A tryptophan on a loop, next in sequence to a helix rich in aromatic side chains, marks this site on a bacterial DUF262 domain-containing protein. The binder is a helical miniprotein of 78 residues. All structures here are models, and every verdict on binding is a prediction drawn from them, not a measurement.

Target: MSRTINFQTISWFWDLYNRNLLELDPPYQRRSVWNQDYKDFFIDTVLNSYPAPAIFIYQEITPEGVSKISIVDGKQRLSTLFEFANNEFPVYEKATIERLRGKYFKDLDTEVKQNFWKYQFAI

Starting binder: ERKLNKKEMKEKVKQAFKEVKEELERYGGDEMVKHFLIFSKHSFEILINNGIEFTEKEIKEKVRYFADSFIELRKKKQ

Each variant edits the template, meaning the best binder so far. Edits always name binder residues.

## Variant 1

Q: What do E31Q in helix 2 and Y65F in helix 3 do?

A: They are predicted to be harmless. Q31 only grazes target Y50, where E31 rested. F65 gives up a hydrogen bond to the target's I123 backbone but still covers I5, A54 and F56, suggesting the ring matters more than its hydroxyl. The template stays.

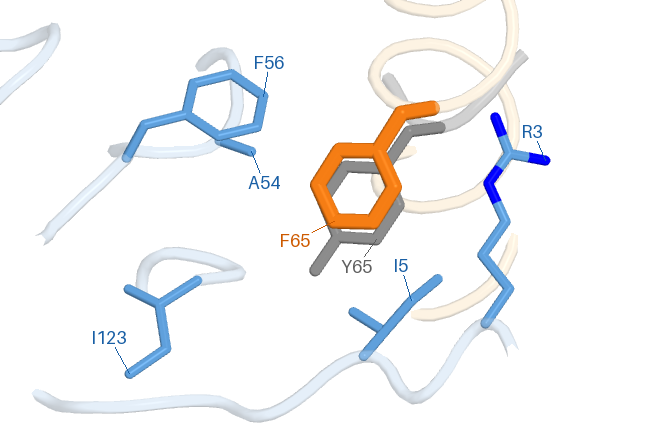
Y65F beside target I5, A54, F56 and I123, with the old side chain gray, the new one orange and target residues blue. Each close-up shows one of several predicted models, with close polar atoms joined by dashes; the text counts only contacts that most of the models share.

## Variant 2

Q: How does helix 3 take L73D+K77Y?

A: Computed binding holds steady, so the template stands. Despite its charge, D73 lies against target F7 and P51 as leucine did. Position 77 merely trades a glancing contact with target S49 for one with Q120.

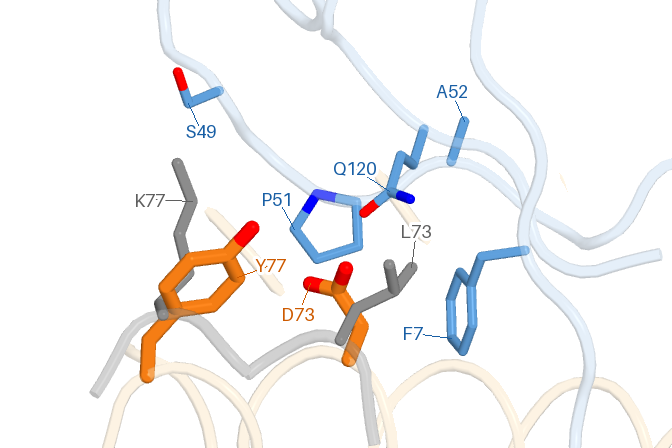
L73D+K77Y near target F7, S49, P51 and Q120.

## Variant 3

Q: What follows from F36S in helix 2 plus I52K in a loop?

A: The pair is predicted to be very harmful and is dropped. F36 covers target P51, A52 and P53, whereas serine offers only a hydrogen bond to the P51 backbone. Position 52 hardly meets the target either way, so the lost ring is the likelier cause.

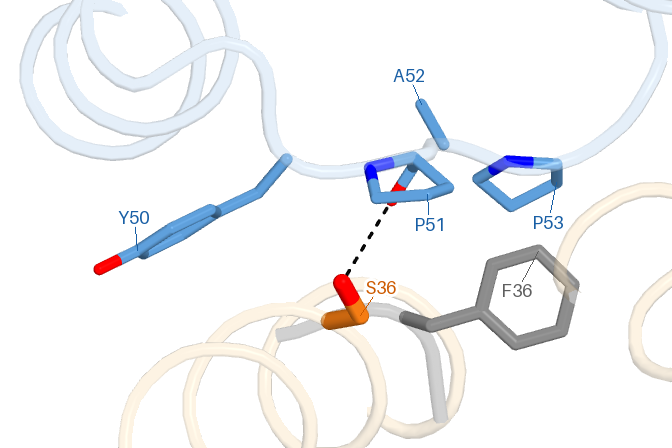
F36S against target P51, A52 and P53.

## Variant 4

Q: And M32L+S40I, both in helix 2?

A: Computed binding falls steeply, and neither edit is kept. In the template, M32 touches target Y50 and P51, and S40 touches P53. Isoleucine might crowd that proline, but the variant has no reliable placement from which to judge.

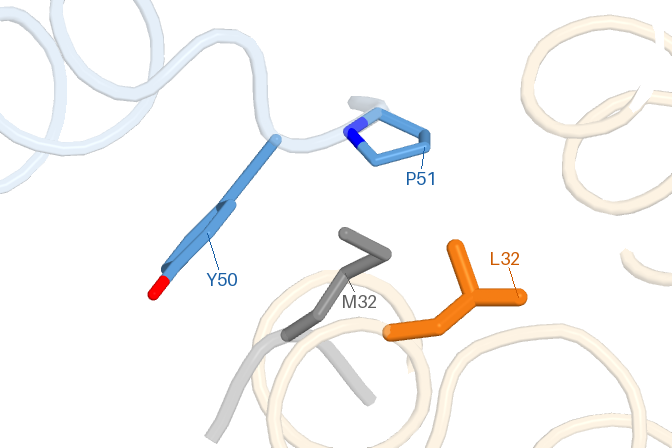
M32L near target Y50 and P51, with the variant overlaid on the template's pose.

## Variant 5

Q: What about L73V+R74Y in helix 3?

A: This variant is predicted to bind far worse and is discarded. L73 ordinarily meets target F7 and P51, which R74 just brushes. The model cannot settle on a pose, leaving the cause open.

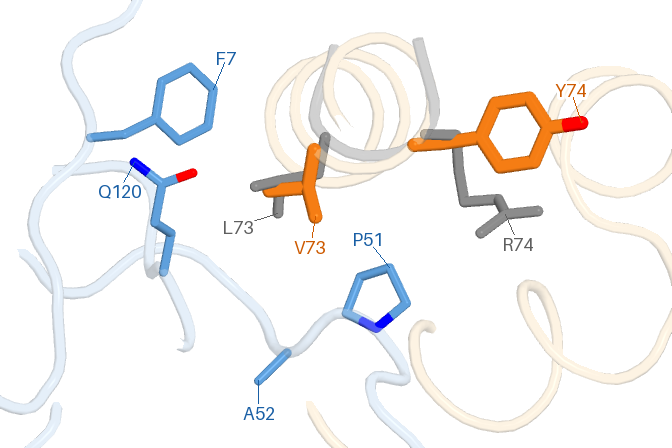
L73V+R74Y overlaid on the template's pose, near target F7 and P51.

## Variant 6

Q: How does helix 2 respond to H42L+I46D?

A: Computed binding goes up, and this becomes the template. L42 loses histidine's hydrogen bond to target W34 but stays against W34 and Y38. D46 replaces a nonpolar contact with target S32 by a hydrogen bond. Leucine plausibly suits the aromatic rings and aspartate the serine, though their shares cannot be separated.

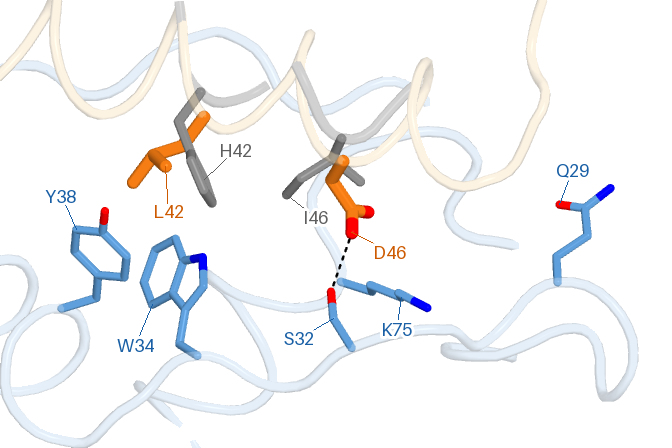
H42L+I46D beside target S32, W34 and Y38.

## Variant 7

Q: What happens with F39K in helix 2 and F66Y in helix 3?

A: The prediction is much worse binding, so the template stays. K39 keeps phenylalanine's target neighbors W34, F41, F42 and P53 and bonds to the Y38 backbone, while Y66 adds a hydrogen bond to target D73. Burying a charge among those rings probably costs more than the bonds repay. Binder D46 also releases target S32.

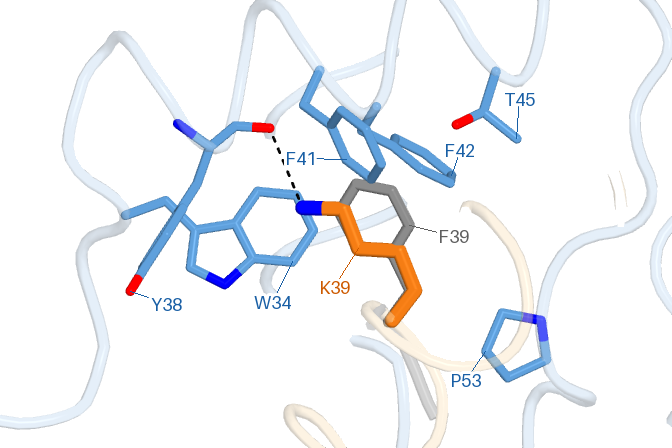
F39K among target W34, Y38, F41, F42 and P53.

## Variant 8

Q: What of F39L in helix 2 with R74K in helix 3?

A: They are predicted to be harmless, and the template is unchanged. L39 leaves target W34 but keeps F41, F42 and P53 and adds T45, so an aliphatic group appears sufficient here. K74 touches target P51 as arginine did.

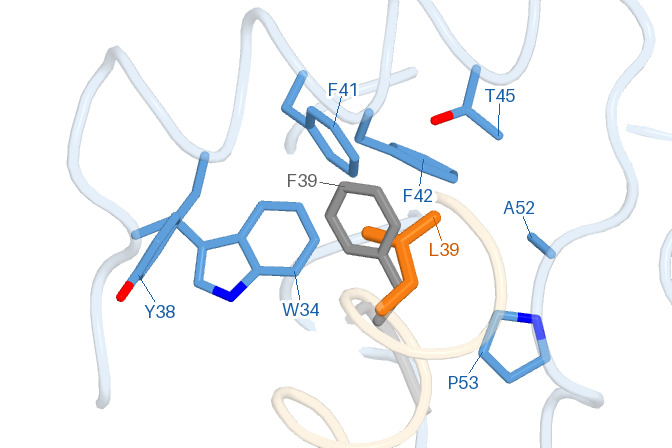
F39L among target W34, F41, F42, T45 and P53.

## Variant 9

Q: How do F36L in helix 2 and K62E in helix 3 fare?

A: Computed binding drops sharply, and both are rejected. L36 holds target A52 and P53 but no longer reaches P51. Reversing the charge at 62 sacrifices contact with target F56 and a salt bridge to D73, for a new bridge to R3. Either loss could be responsible.

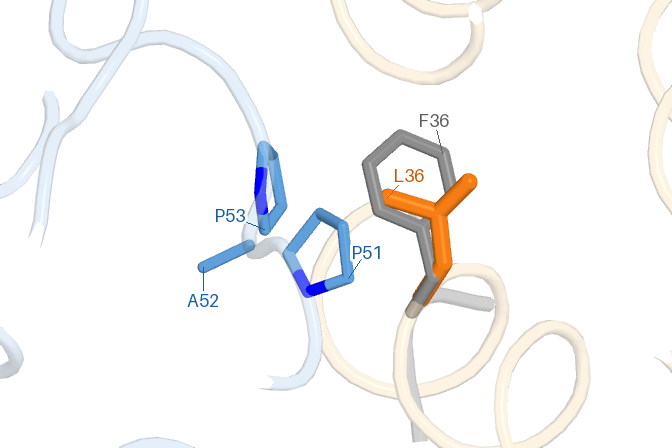
F36L against target P51, A52 and P53.

## Variant 10

Q: What does M32L+F39D do in helix 2?

A: It is predicted to be very harmful and is set aside. L32 retains methionine's contacts with target Y50 and P51. D39 loses target W34 and hydrogen-bonds to T45, but puts a carboxylate against F41, F42 and P53. Stripping water from that charge is probably costly, although M32L may contribute.

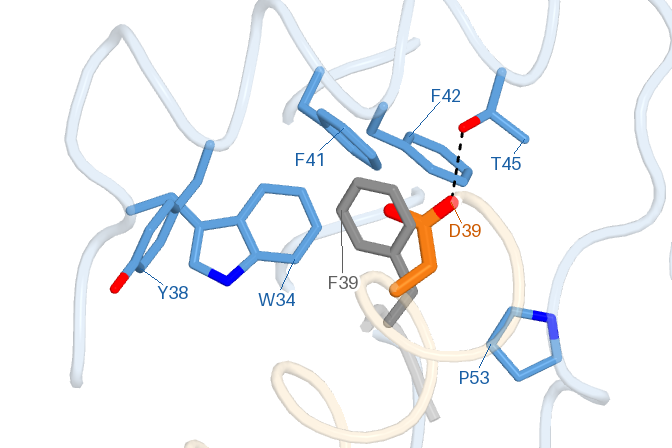
F39D among target W34, F41, F42, T45 and P53.

## Variant 11

Q: And E72K+L73M in helix 3?

A: Predicted binding is about the same, and the template remains. K72 keeps target I5, bonds to its backbone and reaches F7. M73 adds target F121 to leucine's F7 and P51. The extra contacts bring no evident gain.

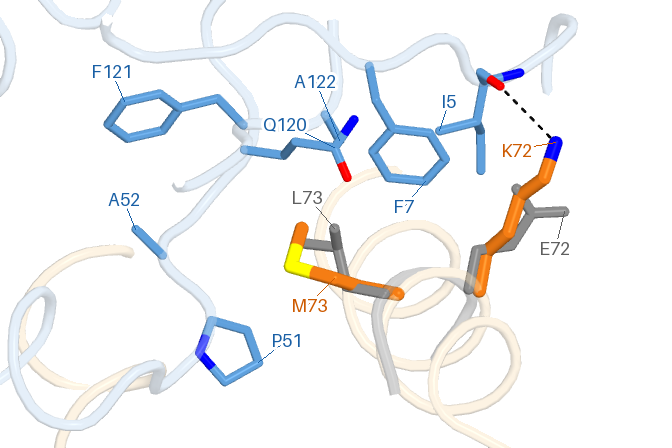
E72K+L73M near target I5, F7, P51 and F121.

## Variant 12

Q: What comes of I38K+L42F in helix 2?

A: The variant is predicted to bind worse and is not kept. K38 touches target Y38 as well as isoleucine's F41, while F42 meets target W34 and Y38 as leucine did. The contacts show no clear cause, though charge or bulk may fit poorly here.

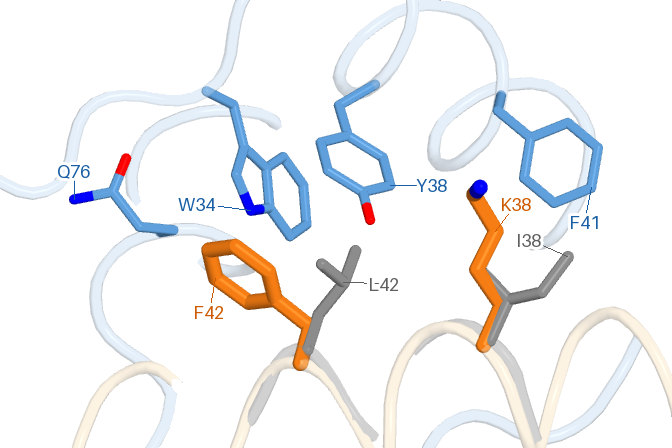
I38K+L42F beside target W34, Y38 and F41.

## Variant 13

Q: What about L42R in helix 2 with F66L in helix 3?

A: The edits are predicted to be harmless, leaving the template in place. R42 loses target W34 but keeps Y38, and may be long enough to hold its charge in water. L66 preserves the ring's contacts with target P53, A54 and F56.

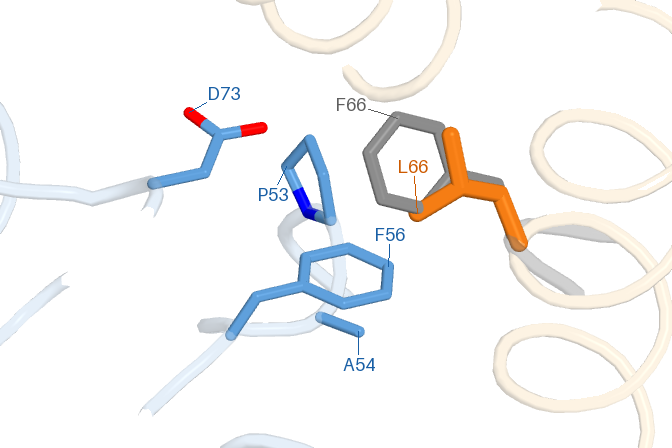
F66L against target P53, A54 and F56.

## Variant 14

Q: How does helix 3 take F66M+D68I?

A: Computed binding barely moves, so neither is adopted. M66 keeps target F56 but loses P53 and A54, while I68 settles on target I5, which aspartate only skimmed. The changes may offset each other, or both may matter little.

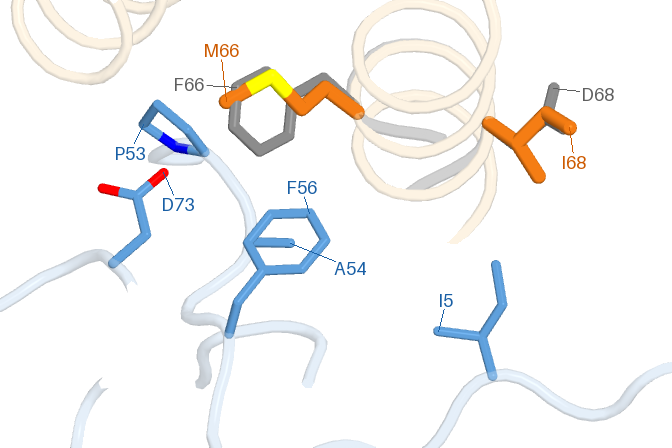
F66M+D68I near target I5, P53, A54 and F56.

## Variant 15

Q: What follows from E31R in helix 2 and Y65G in helix 3?

A: Computed binding plunges, and the template stays. R31 leans more fully on target Y50, but G65 forfeits tyrosine's contacts with target R3, I5, A54, F56 and I123. Since phenylalanine is tolerated here, the missing ring is the probable cause, perhaps along with glycine's tendency to loosen helices.

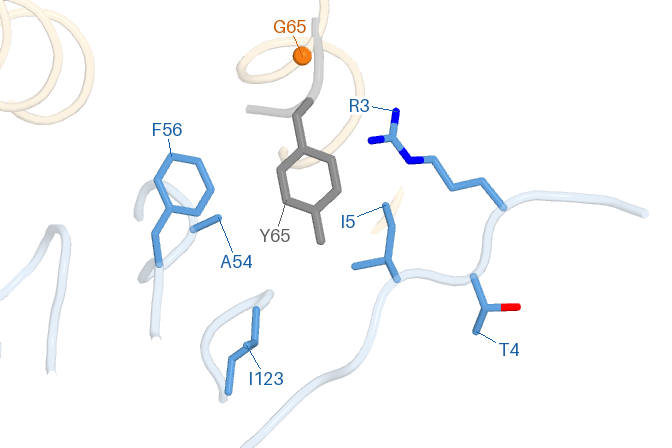
Y65G beside target R3, I5, A54, F56 and I123.

## Variant 16

Q: And H35G in helix 2 with F70H in helix 3?

A: Together they are predicted to be very harmful and are dropped. H35 lies against target F41, T45 and Y50 and hydrogen-bonds to T45; glycine scarcely reaches F41. H70 still meets target P51, so the gap at 35 looks the likelier problem.

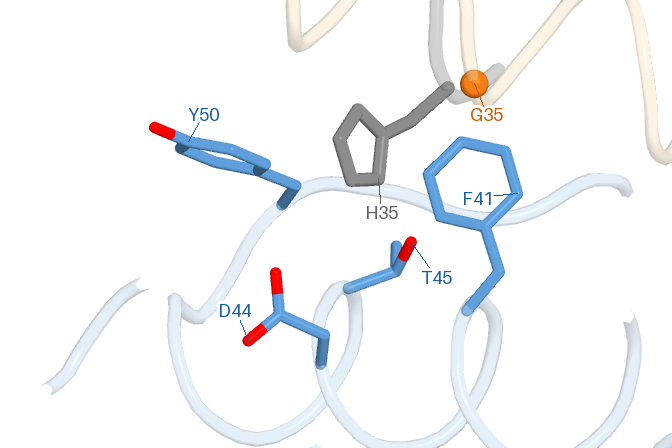
H35G near target F41, T45 and Y50.

## Variant 17

Q: What do M32I in helix 2 and E72L in helix 3 do?

A: They are predicted to be harmless, and the template holds. I32 keeps target Y50 and P51, and L72 adds target F7 to I5. Neither position seems to require its original side chain.

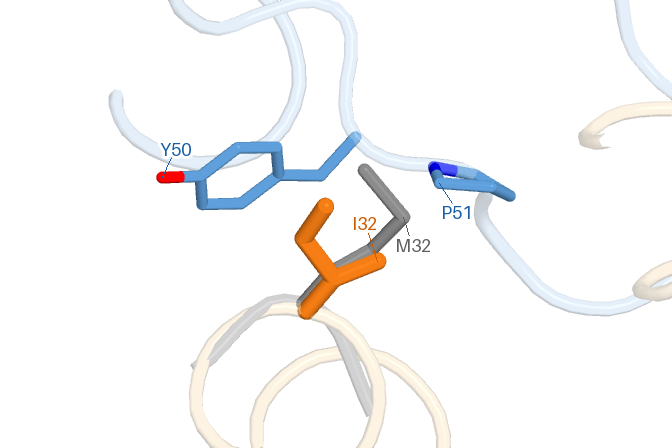
M32I against target Y50 and P51.

## Variant 18

Q: How does helix 2 respond to F39L+N49L?

A: This variant is predicted to bind better and becomes the template. L39 keeps target W34, F41, F42 and P53 and adds T45. L49 rests on target R31 and S32, where asparagine made no lasting contact, and binder D46 gains a bond to the target's V33 backbone. As F39L with R74K was neutral, N49L is the likelier contributor, though it is never tested alone.

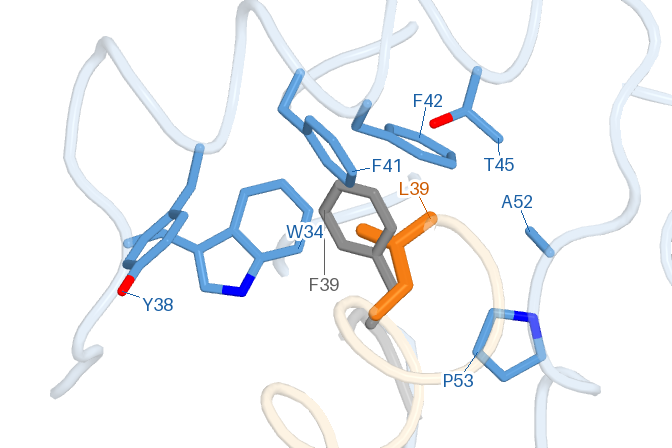
F39L among target W34, F41, F42, T45 and P53.

## Variant 19

Q: What happens with F36R+L49D in helix 2?

A: Computed binding goes far down, and both are rejected. R36 hydrogen-bonds to the target backbone at P51 and A52 but loses the ring's packing on P51. D49 leaves target R31 and S32, and binder D46 loses S32 too. Charges seem poor replacements for these nonpolar contacts.

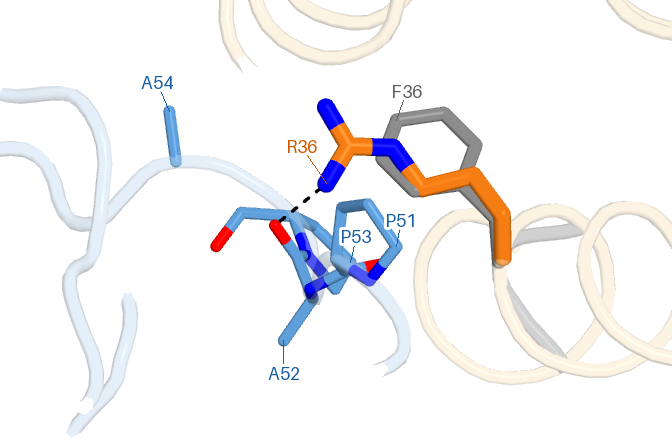
F36R against target P51, A52 and P53.

## What the target wants

The best design is variant 18, carrying F39L+H42L+I46D+N49L. It is predicted to bind far better than the start, with a confidently modeled interface.

Final binder: ERKLNKKEMKEKVKQAFKEVKEELERYGGDEMVKHFLILSKLSFEDLILNGIEFTEKEIKEKVRYFADSFIELRKKKQ

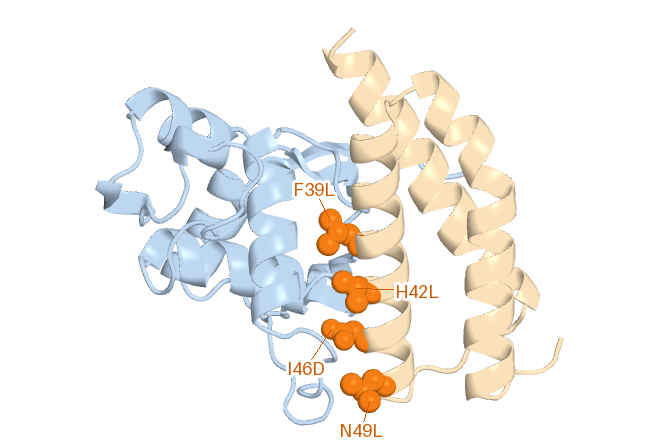
The final complex, with the target pale blue, the binder pale orange and side chains that differ from the start as orange spheres.

In binder helix 2, the predictions favor histidine at 35 against target T45, phenylalanine at 36 over target P51 to P53, and leucine or phenylalanine at 39 against target F41 and F42. They also favor leucine at 42 beside target W34, paired with aspartate at 46 bonding to target S32, and leucine at 49 on target R31 and S32.

In helix 3, they favor lysine at 62 opposite target D73, an aromatic ring at 65, and a nonpolar side chain at 66 against target F56. Binder positions 72 and 73 accept varied chemistry.

The changes to avoid, each seen only alongside another edit, are charge at 39, glycine at 35 or 65, reversed charge at 62, and loss of the ring at 36. New hydrogen bonds do not appear to make up for disturbing this nonpolar center.